# Mutating a minibinder against a Dyella universal stress protein

The target was a universal stress protein from Dyella, possibly a single domain of it. Its site combined the edge of the C-terminal strand with nearby helices and loops. Every structure and binding effect described here came from computational prediction, not measurement.

Target sequence: MFKRILLPTDGSELSLRAVDIGIQLAKQLGAEVFAFHAMEPFETVPYFTEMMIFPEDAYEREVNERAQYYLEEIKQRADAAKVPWNGRHEYAHRPYEAIMNIAHEQKCDLIVMGSHGRKGIDKLLLGSQTNKLLLSTDIPVLVCQ

Starting 70-residue binder: NNKKKKKKPRYVDPESLEVGYGIQKKGKLRPYVVAEIPEEEPEATEEEFEEEIKKHIKILIKFLERVFSN

Modelled complex:
Amino acid sequence: MFKRILLPTDGSELSLRAVDIGIQLAKQLGAEVFAFHAMEPFETVPYFTEMMIFPEDAYEREVNERAQYYLEEIKQRADAAKVPWNGRHEYAHRPYEAIMNIAHEQKCDLIVMGSHGRKGIDKLLLGSQTNKLLLSTDIPVLVCQ
Amino acid sequence: NNKKKKKKPRYVDPESLEVGYGIQKKGKLRPYVVAEIPEEEPEATEEEFEEEIKKHIKILIKFLERVFSN
Repeated sequence: MFKRILLPTDGSELSLRAVDIGIQLAKQLGAEVFAFHAMEPFETVPYFTEMMIFPEDAYEREVNERAQYYLEEIKQRADAAKVPWNGRHEYAHRPYEAIMNIAHEQKCDLIVMGSHGRKGIDKLLLGSQTNKLLLSTDIPVLVCQ
Repeated sequence: NNKKKKKKPRYVDPESLEVGYGIQKKGKLRPYVVAEIPEEEPEATEEEFEEEIKKHIKILIKFLERVFSN
């Protein structure tokens, strides 16, 4: 029986579908949910003249505000379903590793996530982060596609 | 049906449930479950849709418990 469900999100439509299913699961199980968003570190910005003048502190404000927006979307869905929720965002070069670490730290016993991230390359293929998570974790995973 | 325009619970397709296997670092096979979550709503009344969703979530729960029970 599952008691705490980890819900990673990158703000994509598929991740939100996975979030919705995870919340519905939690409601029927009497479980709680833990939302998580991995933020991309500043180093990934291409070197163009305009890009090179973009201040790091402005980047950090923007990504933190966006992360808070994504987590608030999950909170609203969890609240509407009367499912207890918590959430965290953090910078991560490797989202799958952060997801695995948070799941262990928060004692999640199920991870519900999309088969791919924002890129949406192919509905039949697993994204690189999802595939890497499935190869590394000992926590049950439900993959939504 | 103006009430159908608010956010609705997602529908899980119970016939789409599959088991995949990942090979862990130590060579252990670990199952995971895959489900399709259609983008479109089924054509049904709001009450019928909610009952269908509850039924399919229960099927999904039983499937997860079967796959991950030890």

The binder's second strand paired with target V141, V143 and Q145, while its helix lay across target F2, L25 and L142. Each mutant was built on and compared with the template, meaning the best design up to that point.

## K8R+Q24N

Predicted binding was improved. Binder Q24, in the first strand, had hydrogen-bonded to the backbone of target L134 and T137; the shorter asparagine only grazed target L135 and D138. Binder loop position 8 had no lasting contact before or after. These local changes did not explain the gain, though binder P9 and I53 newly met target D20 and Q24, respectively. Both mutations entered the template.

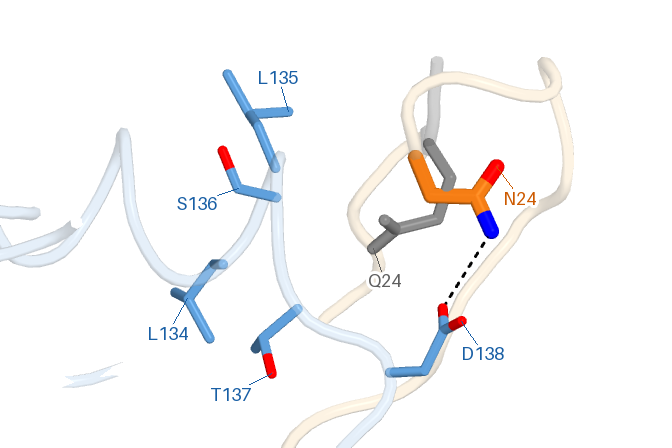
Q24N near target L134 to D138, with the old side chain in gray, the new one in orange and target residues in blue. The close-ups each come from a single predicted structure, whose polar contacts are dashed; only those that persist from model to model count as bonds in the text.

## R10H+F68W

This pair was predicted to destabilize the complex greatly. Binder loop residue R10 had formed salt bridges with target E13 and D20; histidine, shorter and mostly neutral, hydrogen-bonded to D20 but lost both bridges. In the binder helix, W68 kept phenylalanine's contacts with target F2 and P140 and added V141. Either lost charge or added bulk could have been responsible.

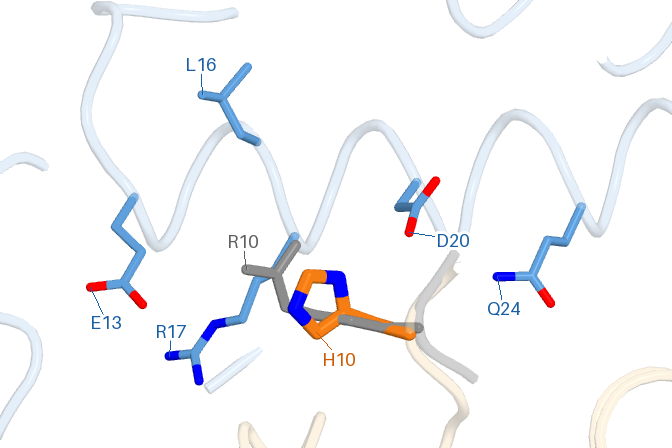
R10H with target E13, L16, R17, D20 and Q24.

## V33R+A35F

Predicted binding was sharply reduced, and the binder could not be placed reliably. Both positions lay in its second strand, where their backbones had bonded to target V141, V143 and Q145. A charge beside target L142, a large ring in place of alanine, or both may have disrupted that pairing.

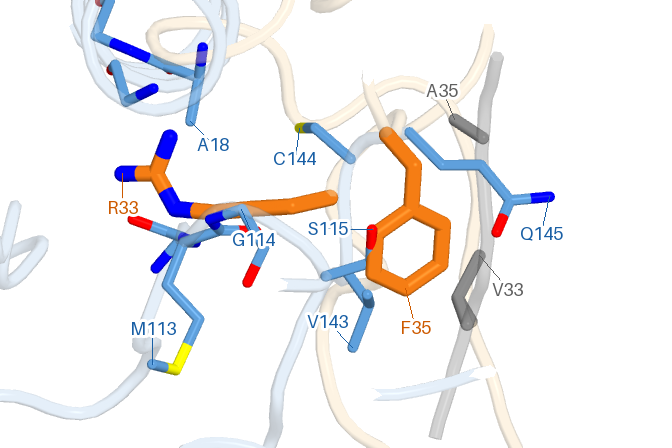
V33R+A35F overlaid on the template's pose, with target residues including A18, V112 and V143 to Q145.

## R30V+V33I

These second-strand mutations were predicted to impair binding. Binder R30 had formed a salt bridge with target D138, which valine could only brush. Binder I33 preserved the strand pairing and the contact with target L142. The missing salt bridge was the likelier cause, although it was not tested alone.

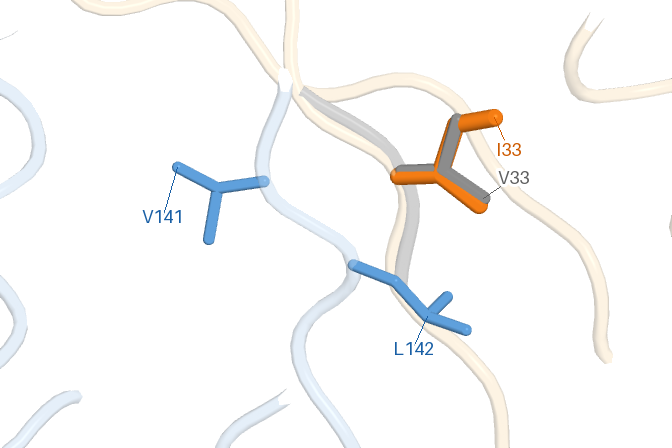
V33I beside target V141 and L142.

## N24K+V34W+I57E

The combination reduced predicted binding. In the binder helix, I57 had rested against target Q24, L25 and Q28; glutamate kept the glutamines but lost the leucine, plausibly because a carboxylate suits a nonpolar surface poorly. In the binder's strands, K24 found no stable partner, while W34 added contact with target V143 and a hydrogen bond to Q145 without rescuing the mutant.

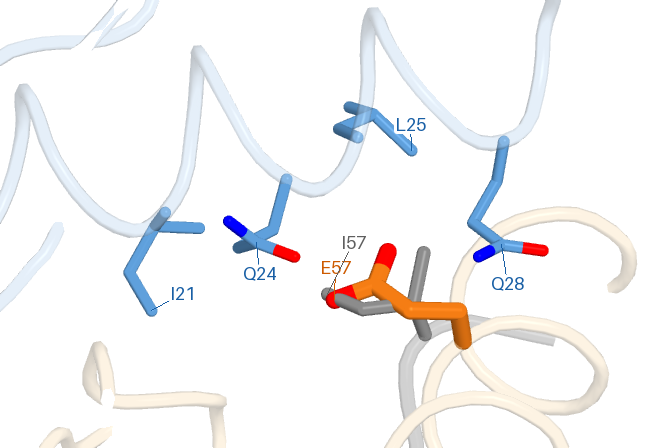
I57E facing target I21, Q24, L25 and Q28.

## R10Y+I37N

A large loss of binding was predicted. Binder I37 had secured the second strand, bonding to the backbone of target Q145 and nestling among R17, I21 and C144. Polar asparagine retained only contact with R17. In the binder loop, Y10 still reached target E13 and D20 but could not form salt bridges. Either loss could have contributed.

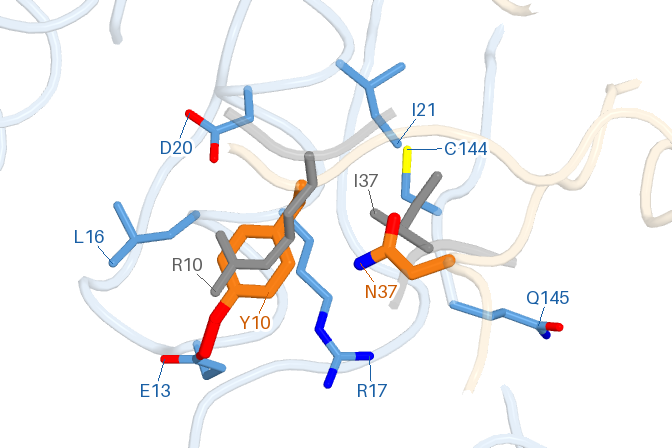
R10Y+I37N with target residues including E13, R17, D20, I21 and C144.

## E18K+Y21R+G22V

Together, these first-strand mutations were predicted to stabilize the complex. Binder G22 had made no persistent contact, whereas valine lay against target L134 and L135. Covering those leucines was a plausible source of the gain, though the mutations were not separated. Binder K18 only skimmed target Q145, and position 21 remained without a partner. Elsewhere, binder Y11 settled against target D20 and Q24, while binder R10 lost its salt bridge to target E13. All three mutations joined the template.

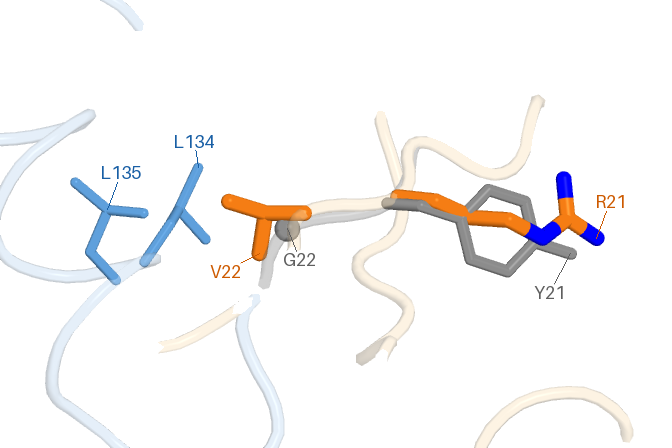
Y21R+G22V with target L134 and L135.

## N24H+I37V

Predicted binding was reduced. In the binder's first strand, H24 replaced asparagine's faint contacts with closer ones along target L135 to T137, including hydrogen bonds to the backbone. Binder V37 kept the strand pairing and still met target R17, I21 and C144. Binder Y11 lost its contacts, while R10 regained salt bridges. This mixed picture gave no clear reason for the decline.

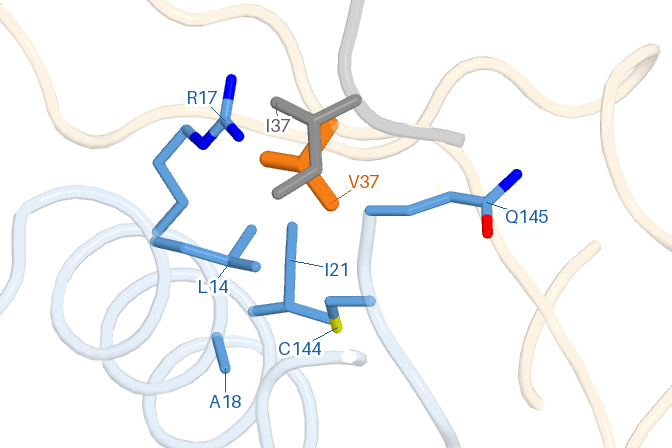
I37V among target L14, R17, A18, I21, C144 and Q145.

## A35I+K54L+L60K

This mutant was predicted to impair binding severely. In the binder helix, L60 had spanned target L25 and L142, and lysine held neither. The other mutations added contacts: binder I35 reached target I21 and L142, and binder L54 traded a backbone hydrogen bond to target Q28 for packing against Q24, L25 and Q28. Introducing a charge at the nonpolar center of the interface probably outweighed those additions.

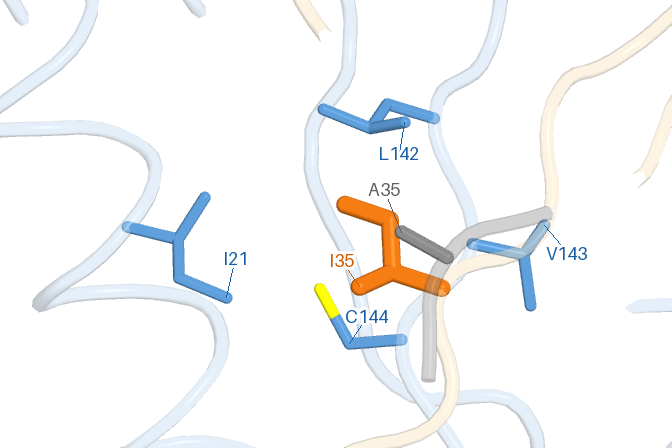
A35I beside target I21, L142, V143 and C144.

## V33F+K58N+S69F

The three mutations were predicted to destabilize the complex. Binder F33 maintained valine's strand pairing and contact with target L142, but binder L64 lost that same leucine, possibly through crowding. In the binder helix, position 58 stayed marginal to target Q28, while F69 covered target M1 and F2 where serine had scarcely reached M1. No single cause stood out.

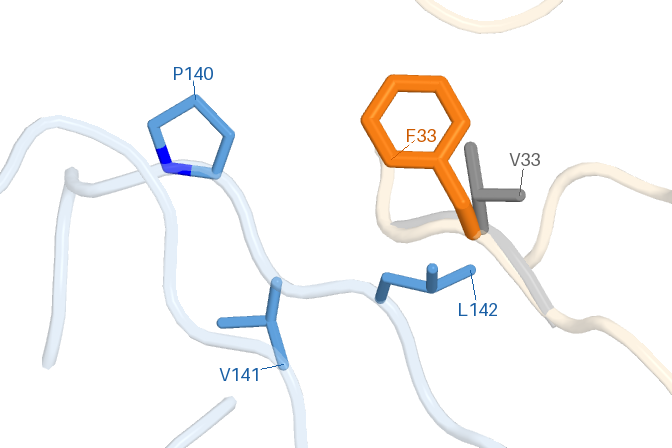
V33F with target P140, V141 and L142.

## V33L+E65V

Predicted binding was essentially unchanged, so the template was retained. Binder L33 made the same contacts as valine, and helix position 65 met target M1 with either side chain. Binder L64 again lost target L142, this time gaining L110, so losing that contact did not always bring a net penalty.

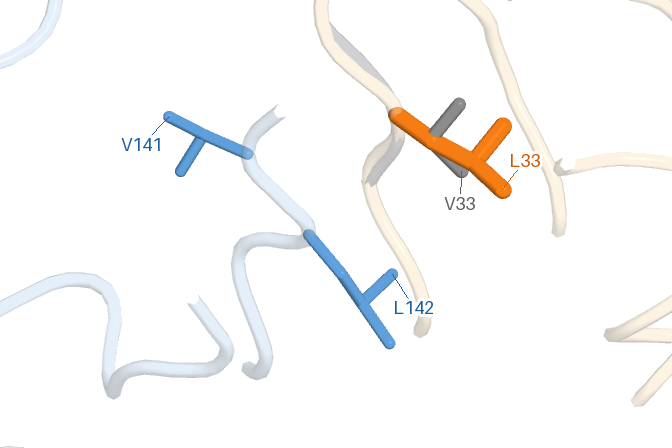
V33L next to target V141 and L142.

## K18R+V33W+L60Q

Predicted binding fell steeply. Binder Q60 lost leucine's contact with target L142 and hardly reached L25. Binder W33 kept the strand pairing, and R18 gave up a faint contact with target Q145. As with L60K, a polar side chain seemed a poor cover for the target's leucines, although tryptophan's bulk may also have mattered.

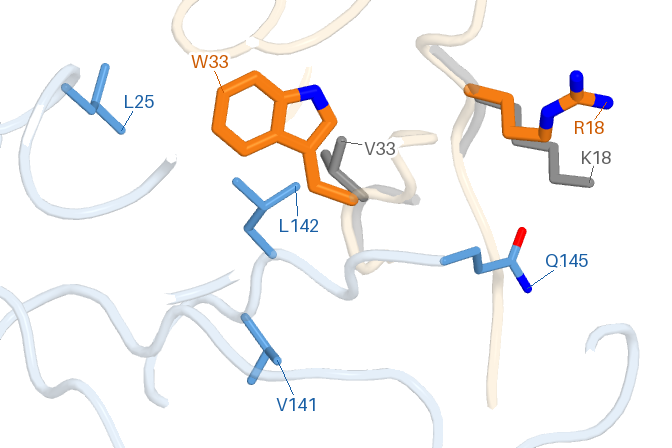
K18R+V33W with target L25, V141, L142 and Q145.

## A35L+I53T

No appreciable change in binding was predicted, and neither mutation was kept. Binder L35 preserved alanine's backbone bonds and added contacts with target I21, L142 and C144. In the binder helix, T53 met target Q24 as isoleucine had. Position 35 evidently had room for a larger aliphatic side chain, but filling it brought no net gain in this pair.

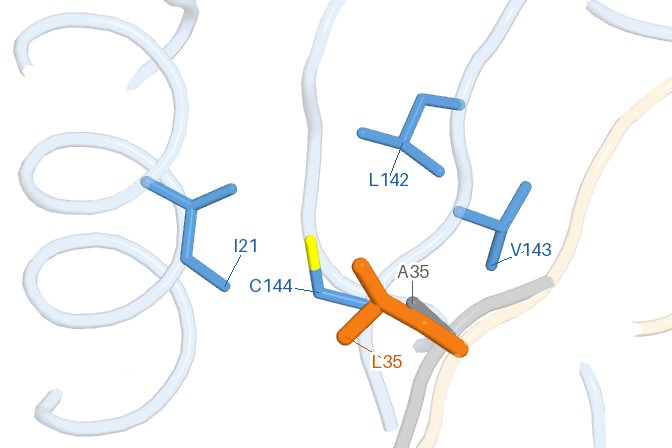
A35L with target I21 and L142 to C144.

## K25P+A35P+I53K

These mutations were predicted to destabilize the complex strongly, and no dependable bound arrangement emerged. Binder loop residue K25 had made a backbone hydrogen bond with target L135, as binder A35 had with target V143 and Q145. Proline lacks an amide hydrogen and restricts the backbone, so it probably broke one or both links. The effect of lysine at binder position 53, formerly against target Q24, could not be separated.

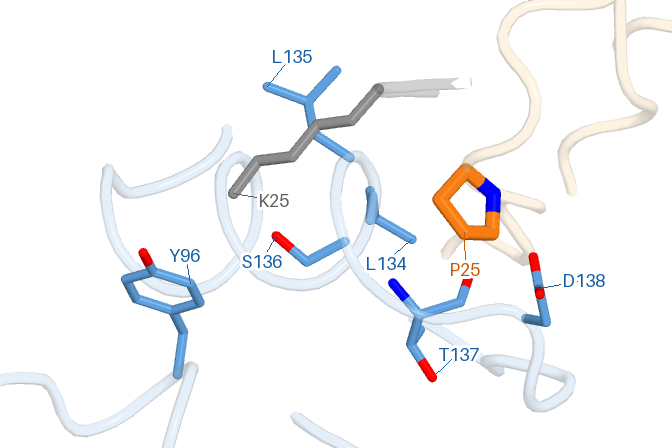
K25P overlaid on the template's pose, near target Y96 and L134 to D138.

## I23M+K54R+E65D

Predicted binding stayed about level, and the template stood. The contacts were likewise steady: binder strand position 23 still grazed target L135, while helix positions 54 and 65 kept a backbone hydrogen bond to target Q28 and contact with target M1, respectively. Each mutation preserved charge or nonpolar character, which probably explained the tolerance.

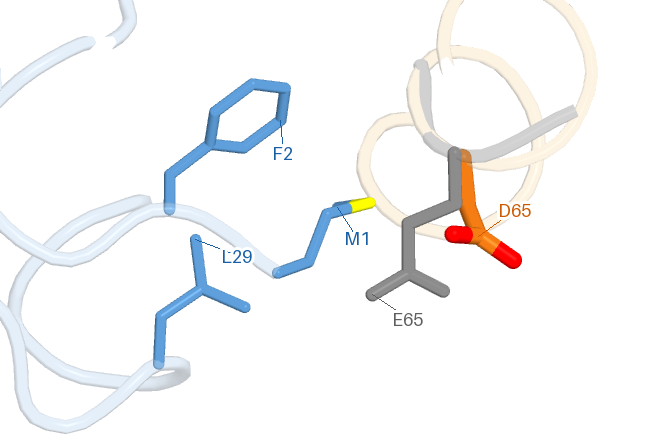
E65D near target M1, F2 and L29.

## Y11I+L64K

The pair greatly reduced predicted binding. Binder helix residue L64 had contacted target F2, L25 and L142; lysine left both leucines and lay against F2 and P140. Binder I11 lost tyrosine's close fit against target D20 and Q24. The binder also shifted, losing its K25 backbone bond to target L135. The cost of burying a charge may have driven that movement, though the loop mutation could have contributed.

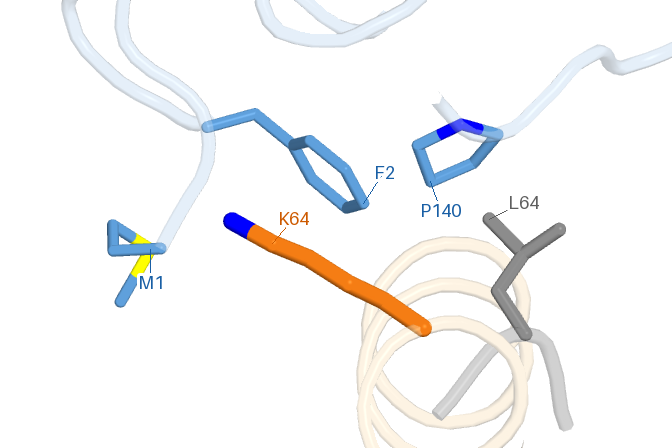
L64K with target M1, F2 and P140, the template binder overlaid on the mutant's pose.

## E36D+I53M+E65I

These mutations left predicted binding much the same and were not adopted. In the binder's second strand, D36 turned a glancing contact with target Q145 into a hydrogen bond. In its helix, M53 remained against target Q24, and position 65 moved from target M1 to F2. These positions appeared permissive.

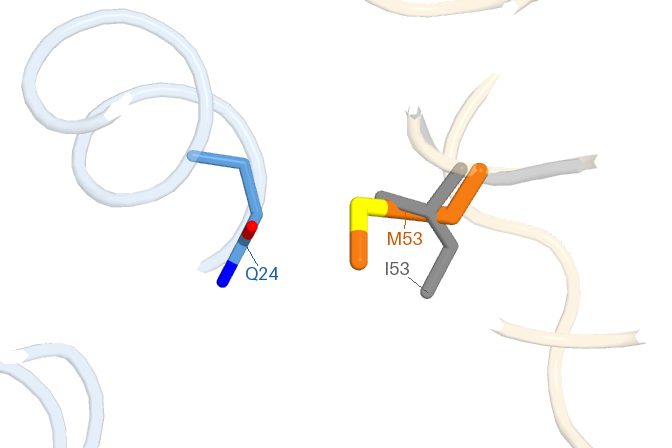
I53M beside target Q24.

## K8R+E18K+Y21R+G22V+Q24N

The best design carried these five mutations, with a confidently modelled interface and predicted binding far better than at the start.

Final binder: NNKKKKKRPRYVDPESLKVGRVINKKGKLRPYVVAEIPEEEPEATEEEFEEEIKKHIKILIKFLERVFSN

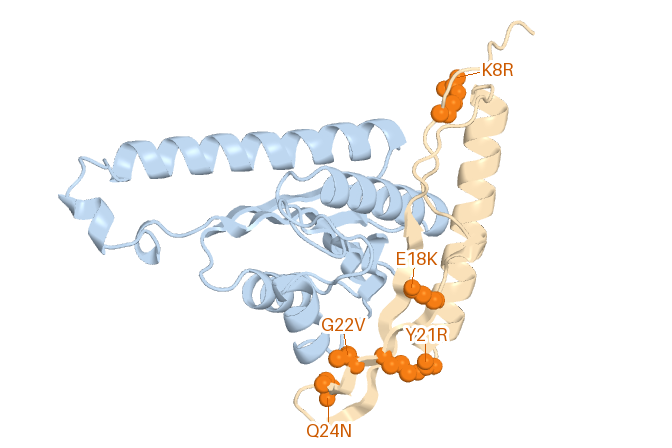
The final complex, with the target in pale blue, the binder in pale orange and side chains that differ from the start as orange spheres.

## What the predictions favored

The predictions favored a binder strand paired with target V141, V143 and Q145 through binder positions 33, 35 and 37. Valine or leucine suited position 33, alanine or leucine suited 35, and isoleucine remained the preferred residue at 37. Mutants carrying aromatic, charged or polar residues or proline at these positions all fared worse, always alongside other mutations.

They also favored a nonpolar helix face, with binder I57, L60, I61, L64 and F68 covering the patch around target F2, L25 and L142. On the flanks, the best design placed binder V22 against target L134 and L135, binder R30 in a salt bridge with target D138, and binder Y11 against target D20 and Q24. Binder positions 53 and 65 tolerated varied side chains.

Extra contacts alone did not ensure better predicted binding. The changes most worth avoiding appeared to be those that interrupted the backbone pairing or put charged or polar side chains at binder positions 57, 60 and 64.